Side-chain swaps in a nanobody designed against the Smg homolog of Aliivibrio fischeri

The target was the protein Smg homolog from Aliivibrio fischeri. The site was a largely acidic surface formed by helices and their adjoining loops. All structures and binding outcomes described here were predicted by computation, and none came from an experiment.

Target sequence: MMDVLMYLFETYIHSDVELNVEQEKLEDELLKAGFHQEAVYKALDWLEDLARLQDTDEHARVATGTSTSMRIYTQQEIDGINTACRGFLLFLEQIKVLTSETREMVIEQVMALETDELSLDDLKWVVLMVLFNVPGQESAYTQMEELLYTSDVGLTH

Starting nanobody sequence: QLQLVESGGGLVQAGGSMRLSCAASRNIRSYRVGWHRQAPGKQRELVAKIGIILLNYADSVKGRFTISRDNTKNTVYLQMNSLKVEDTAVYYCAADDGPGSPVYWGQGTQVTVSS

Predicted starting complex, target first:
Amino acid sequence: MMDVLMYLFETYIHSDVELNVEQEKLEDELLKAGFHQEAVYKALDWLEDLARLQDTDEHARVATGTSTSMRIYTQQEIDGINTACRGFLLFLEQIKVLTSETREMVIEQVMALETDELSLDDLKWVVLMVLFNVPGQESAYTQMEELLYTSDVGLTH
Amino acid sequence: QLQLVESGGGLVQAGGSMRLSCAASRNIRSYRVGWHRQAPGKQRELVAKIGIILLNYADSVKGRFTISRDNTKNTVYLQMNSLKVEDTAVYYCAADDGPGSPVYWGQGTQVTVSS
């Protein structure tokens, strides 16, 4: 599923293709690329959900960004988002890459992946995709991109 | 509650063009909106569907029909070109806001294609 999403994200970033893409053609292309049909369907549904974040009318939510509160996770979220990933989300919020609002969007999109084994690398990609789609988050997206380059080259060295 | 109103139907000669409109009672930016049709004595079938980034067309209308959305007007359009007699049906607009959400239907608009 994540490999399908990364393929599509790279395709949309480098393409002048219209946003409204015929689903059957896209499915056929992904199947030819060797992706499994179930992963393709799940990825396309996930991308439709992600695209809702561009809707500014739904962005008016809780603005509770108190720096002293830790987010309390449900058991279902704990099962899907391990301690390392939850710590990474906290770190991103502390350095202002995520707000409480965009953190909740990331958690929602992670839970929609329906996976028991979310890696830290998978989470980093979800954060990038969320920030790319939310209006007004261009600076946060750039900061996140820089963190990924640093992580590849030297953040953990 | 979402209300959908179709318009633009009527009588058209084969080979002609027609544009249907589906006006929504509120913002449908996050909705998946589709056109369905039902000919007399047949089951209702999907004609075209527009999500936020994905399009879908029935094989029988590919290359002839174009679905589009104007979010500033809360309206979805179906441009129908090269119409055939077999396109004669009642056309219904339908919308939902994700898996497991209720589907909202319009009342339908009659399209009649004469030879």

Residues were numbered sequentially along each chain, not by an antibody scheme. In the starting model, binder CDR2 residues I52 to L55 paired with the backbone of target V21 and Q23 and lay against the target helix bearing L44 to R52. CDR1 and CDR3 met the target around R52 to E58. Each candidate carried one or two swaps in the binder and was compared with the template, the best design up to that point.

G51K with Y57N, both in CDR2, was predicted to be neutral, and the template was kept. Binder G51 had only grazed target N20 and E48, while Y57 had rested on target E22. The candidate could not be placed reliably, so it was unclear how a long lysine and the loss of a ring were accommodated.

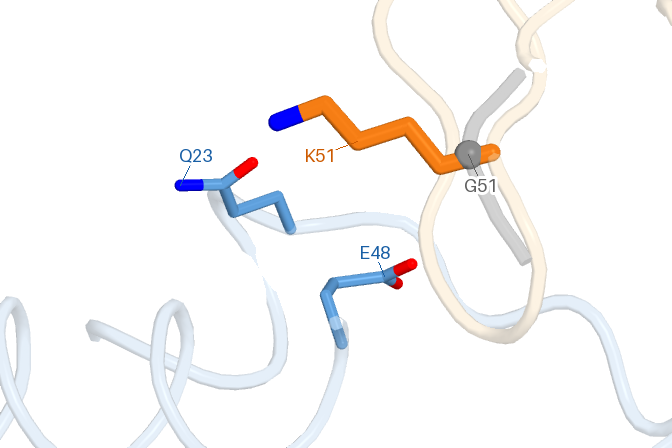
G51K near target Q23 and E48, with the old side chain in gray, the new one in orange and target residues in blue. The close-ups each come from a single predicted structure, whose polar contacts are dashed; the text follows the consensus of the predictions, so the two can differ.

The CDR2 pair I52M and L54N was predicted to weaken binding. Binder I52 had packed against target A51 and R52, and L54 against target Q23, L44 and E48. No dependable pose emerged. A small polar asparagine may have covered the nonpolar parts of this surface poorly, although methionine could also have contributed.

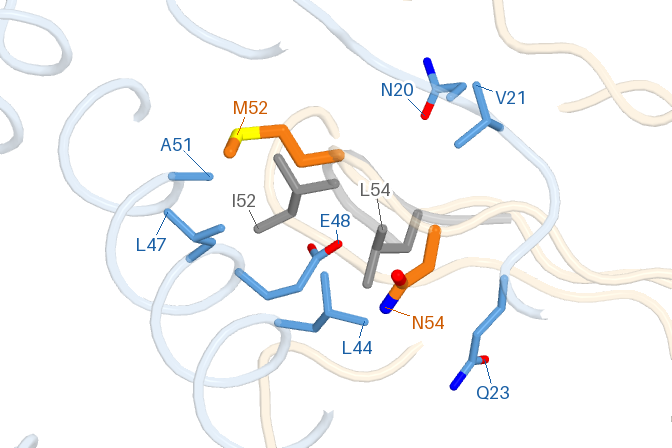
I52M and L54N with target N20, V21, Q23, L44, L47, E48 and A51.

I52F alone was predicted to leave binding about unchanged. Phenylalanine preserved the hydrophobic character of the side chain that had faced target A51 and R52. This suggested some tolerance for bulk, but the position of the ring was uncertain.

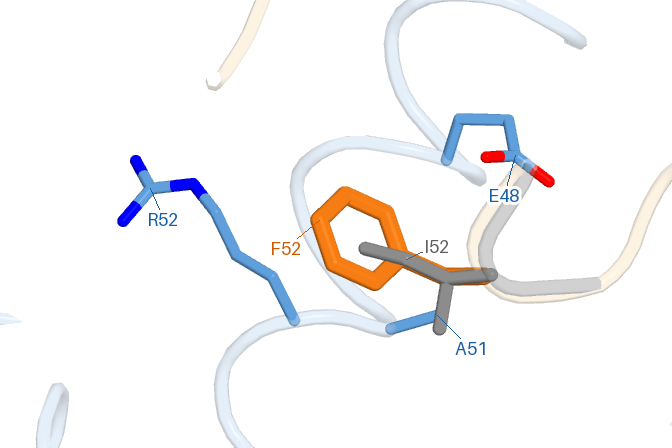
I52F beside target E48, A51 and R52.

L55T in CDR2 was predicted to be neutral. The leucine had lain against target N20 and E22 while its backbone hydrogen-bonded to that of target V21 and Q23. Such pairing does not require leucine, which may explain the tolerance, though no reliable model showed that it survived.

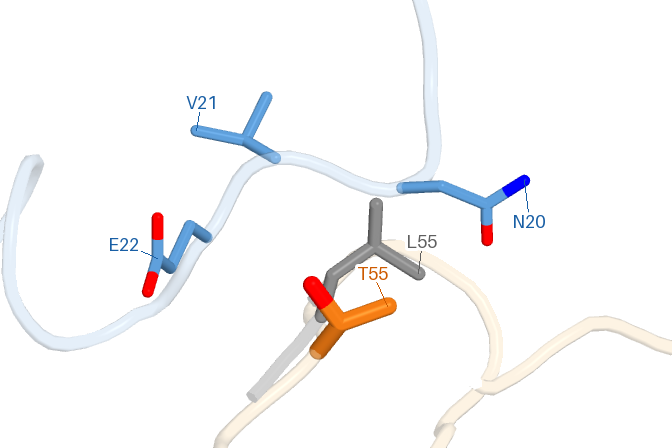
L55T beside target N20, V21 and E22.

Combining R29Y in CDR1 with I53H in CDR2 was predicted to impair binding. Binder R29 had formed salt bridges with target D55 and D57, and I53 had nestled against target L47 and E48. The candidate gave up both a complementary charge and an aliphatic side chain, and its uncertain pose did not show which mattered.

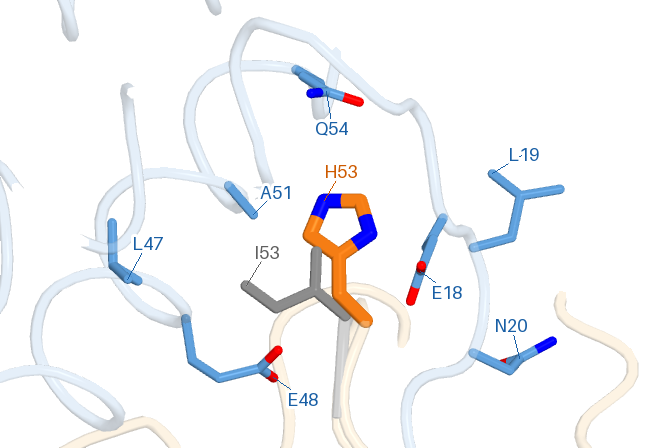
I53H among target L19, N20, L47, E48 and A51.

V103D in CDR3 was predicted to be deleterious. The valine had made no consistent contact with the target and the candidate had no trustworthy pose, so contacts did not explain the result.

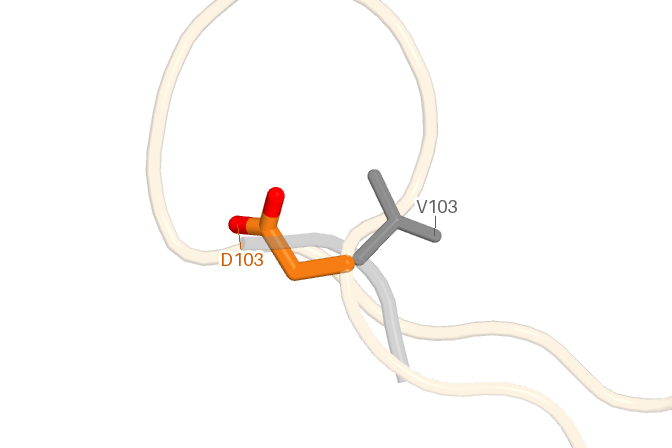
V103D, with the old binder laid onto the new pose and no target residue near enough to draw.

Lengthening a CDR3 acid through D97E was predicted to be neutral. The glutamate kept a backbone hydrogen bond to target R52 and added a salt bridge with it, but also approached target E58. Attraction and repulsion may have roughly cancelled.

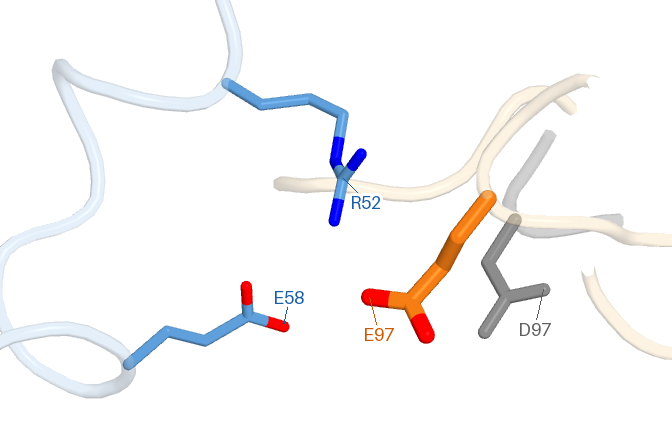
D97E with target R52 and E58.

R29N with I52F was predicted to weaken binding. The complex could not be modelled with confidence, but uncharged asparagine could not have reproduced the salt bridges to target D55 and D57. Because I52F alone had been neutral, the loss probably arose from R29N or from its combination with the phenylalanine.

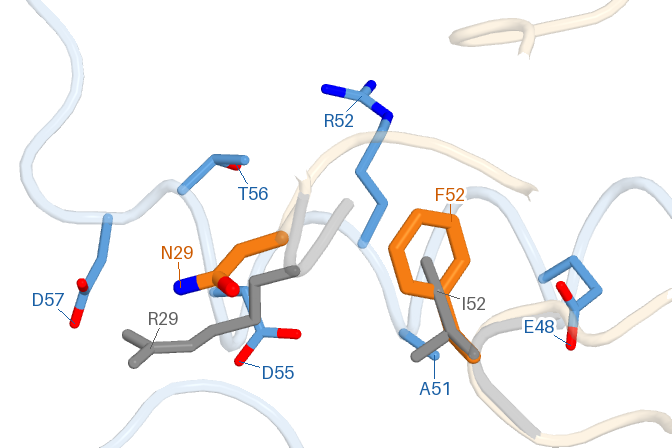
I52F and R29N with target E48, A51, R52, D55, T56 and D57.

L54Y with D97Y was predicted to strengthen binding, and this candidate became the template. Binder Y54 retained the packing against target Q23, L44 and E48 and added a hydrogen bond to the backbone of target L44, which a leucine side chain cannot make. Binder Y97 lay against target R52 and E58, replacing an acid near an acidic surface, and binder R26 gained a salt bridge to target E58. Either tyrosine could have supplied the benefit, which came despite binder R29 losing its packing against target D55.

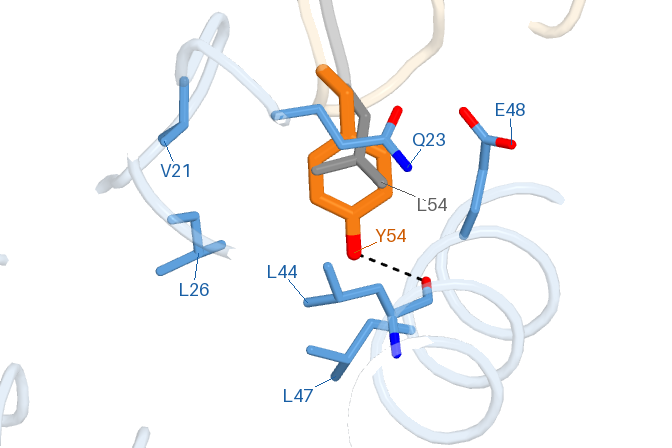
L54Y among target V21, Q23, L26, L44, L47 and E48.

R29Y with L55S was predicted to improve binding, and both swaps were carried forward. In the template, binder R29 had merely brushed target Q54, so its charge was probably expendable by then. Y29 lay against target Q54 and D55 and hydrogen-bonded to the backbone of target A51. Binder S55 kept the backbone pairing and traded leucine's packing for a hydrogen bond to target N20, a plausible fit for that polar loop. Elsewhere, binder Y97 gained a hydrogen bond to target E58 as binder R26 lost its salt bridge. The contributions of the two swaps were not separated.

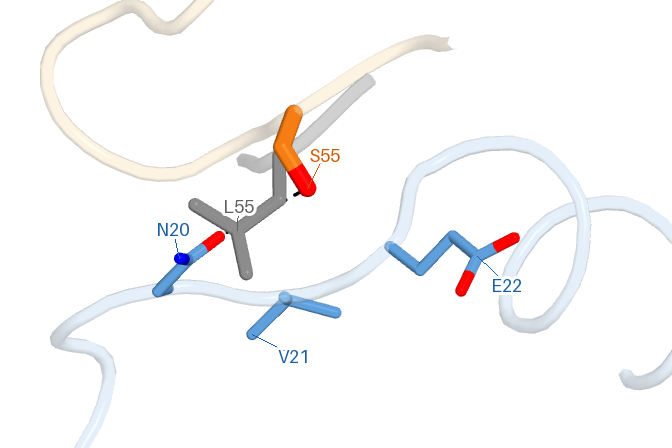
L55S beside target N20, V21 and E22.

I52F with the reversion Y54L was predicted to weaken binding greatly. No reliable pose was obtained, but leucine lacked the hydroxyl needed to reach the backbone of target L44. The earlier neutrality of I52F pointed toward the reversion, although the phenylalanine might have fitted this template less well.

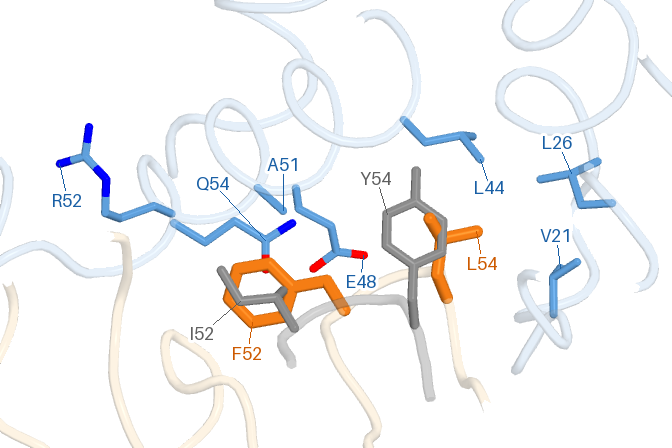
Y54L and I52F with target V21, L26, L44, E48, A51, R52 and Q54.

Y54M with N56S was predicted to be strongly deleterious. Methionine still covered target Q23, L44 and E48 but made no hydrogen bond to the L44 backbone. Binder N56 had hydrogen-bonded to target Q23, which the shorter serine scarcely reached, and binder Y29 also lost its bond to target A51. Hydrophobic coverage apparently did not compensate for these polar contacts.

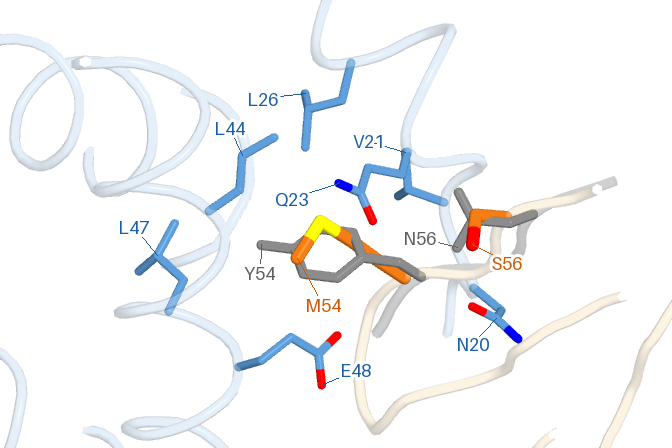
Y54M and N56S with target N20, V21, Q23, L26, L44, L47 and E48.

Y29F together with Y54L was predicted to impair binding. Both new side chains packed against the same residues as the tyrosines had, but the hydrogen bonds to the backbone of target A51 and L44 disappeared. This suggested that at least one hydroxyl mattered, although neighbouring contacts also shifted.

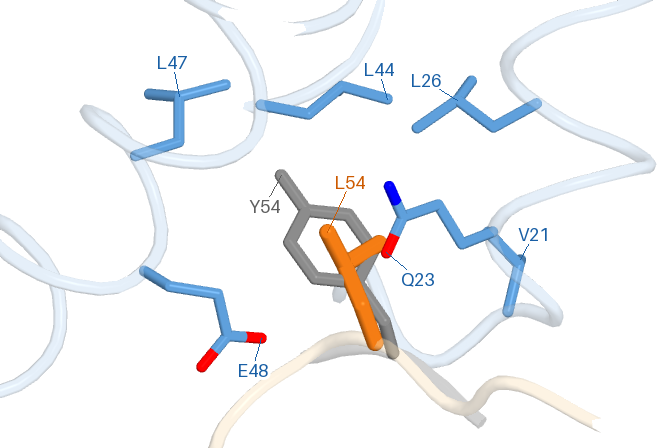
Y54L among target V21, Q23, L26, L44, L47 and E48.

The double leucine swap Y54L and Y97L was predicted to weaken binding sharply. Binder position 54 again lost its bond to the backbone of target L44. Binder L97 made a backbone hydrogen bond to target R52 but could not replace the tyrosine's bond to target E58. New salt bridges from binder R26 and R32 were seemingly insufficient to offset the losses.

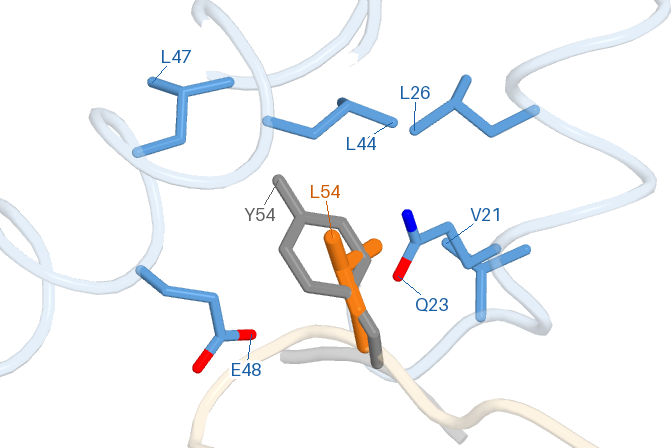
Y54L with target V21, Q23, L26, L44, L47 and E48 around it.

R26H in CDR1 with S55H was predicted to be neutral and was not adopted. The first swap removed a positive charge near target R61. Binder H55 kept the backbone pairing and a hydrogen bond to target N20 while adding packing against target V21 and E22, but binder I53 lost contact with target A51. Position 55 thus appeared to accommodate a larger polar residue.

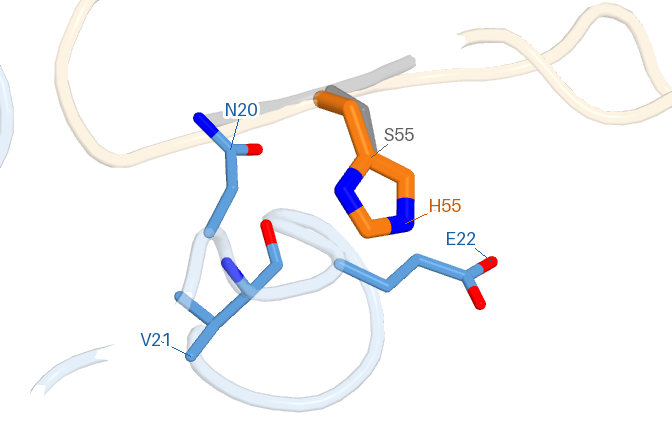
S55H beside target N20, V21 and E22.

I53H with S55N was predicted to impair binding severely. Binder I53 had sat against the nonpolar target residues L47 and A51, and both positions had paired with the target backbone. The new arrangement could not be established. Both candidates containing I53H had fared badly, consistent with a polar ring being unsuited to that spot, but the swap was never examined alone.

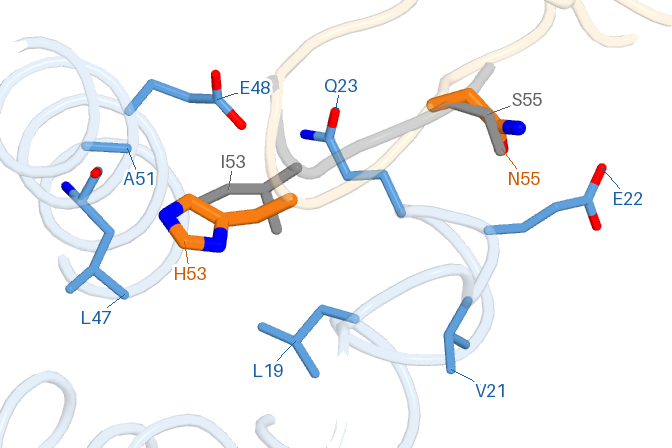
I53H and S55N with target L19, V21, E22, Q23, L47, E48 and A51.

G98E in CDR3 was predicted to be slightly beneficial and entered the template. Neither glycine nor glutamate touched the target consistently, leaving the small gain unexplained by contacts.

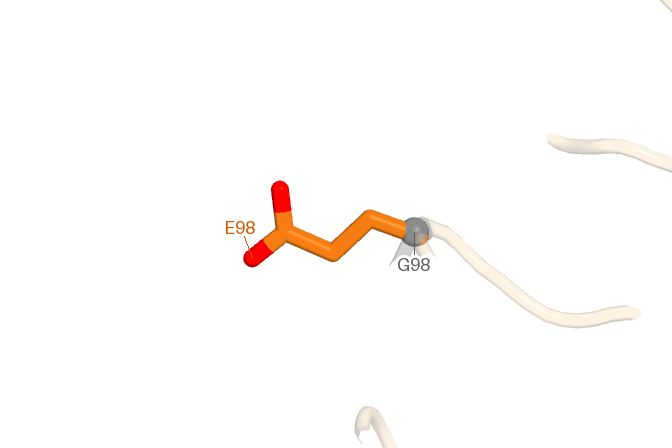
G98E, with no target residue close enough to be shown.

Y54L with S55I was predicted to weaken binding greatly. In this template, binder Y54 reached target L26 as well as L44, and leucine engaged neither. Binder I55 preserved the backbone pairing but lost the serine's hydrogen bond to target N20. Each swap removed a bonding hydroxyl, so both may have contributed.

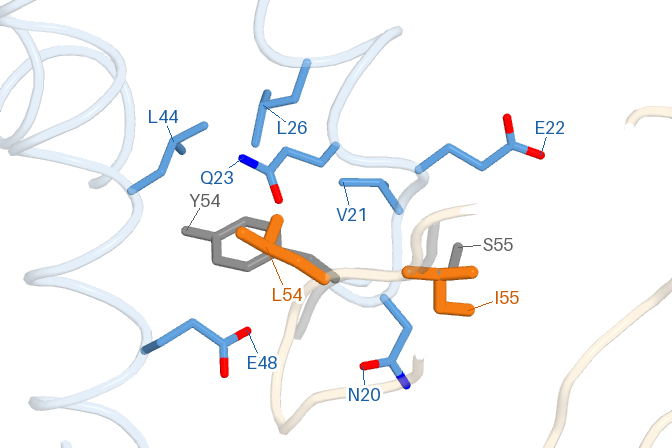
Y54L and S55I with target N20, V21, E22, Q23, L26, L44 and E48.

Y54L with Y97L, now on the template containing E98, was predicted to be strongly deleterious. Binder L54 lacked the hydrogen bond to the backbone of target L44, and L97 made only glancing contact with target R52 and E58. The agreement with the earlier result supported a role for one or both tyrosines.

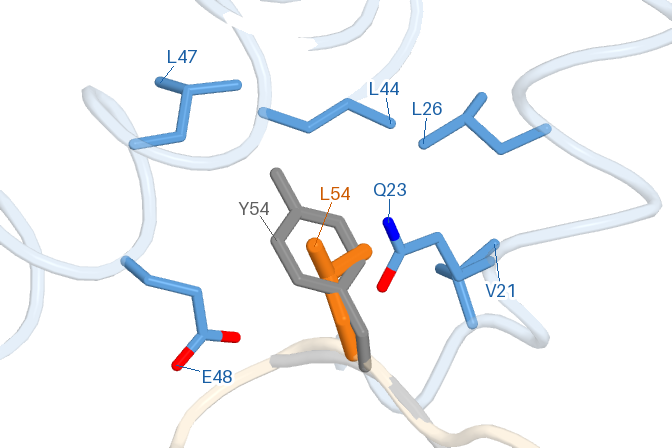
Y54L facing target V21, Q23, L26, L44, L47 and E48.

The best design overall carried R29Y, L54Y, L55S, D97Y and G98E. It was predicted to bind far better than the starting nanobody, and its interface was modelled with moderate confidence.

Final nanobody sequence: QLQLVESGGGLVQAGGSMRLSCAASRNIYSYRVGWHRQAPGKQRELVAKIGIIYSNYADSVKGRFTISRDNTKNTVYLQMNSLKVEDTAVYYCAADYEPGSPVYWGQGTQVTVSS

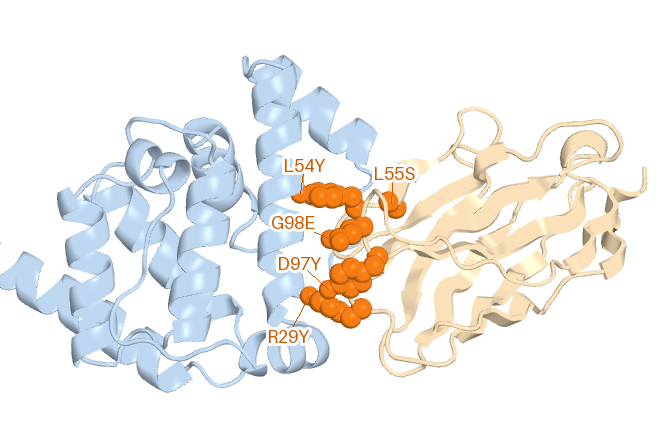
The whole final complex, with the target in pale blue, the binder in pale orange and the side chains that differ from the start as orange spheres.

The predictions favored a binder whose CDR2 paired with the backbone of target V21 and Q23 while presenting hydrophobic side chains at positions 52 and 53 to the helix around target L47 and A51. Isoleucine served at both. At binder position 54 they favored tyrosine, which combined packing against target Q23, L26, L44 and E48 with a hydrogen bond to the L44 backbone. Every candidate that removed it was predicted to bind more weakly, though each also carried a second swap. Binder position 55 was more permissive, with serine or histidine able to bond to target N20, and binder N56 supplied a hydrogen bond to target Q23.

Outside CDR2, the predictions favored tyrosine at binder position 29, against target A51, Q54 and D55, and at position 97, bonded to target E58, with a slight preference for glutamate at 98. They disfavored aspartate at binder position 103 and, on the evidence of paired swaps, histidine at 53, asparagine at 54, and purely nonpolar replacements for Y29, Y54 or Y97. Although the site was acidic, the main predicted gains came with uncharged side chains that could hydrogen-bond to it.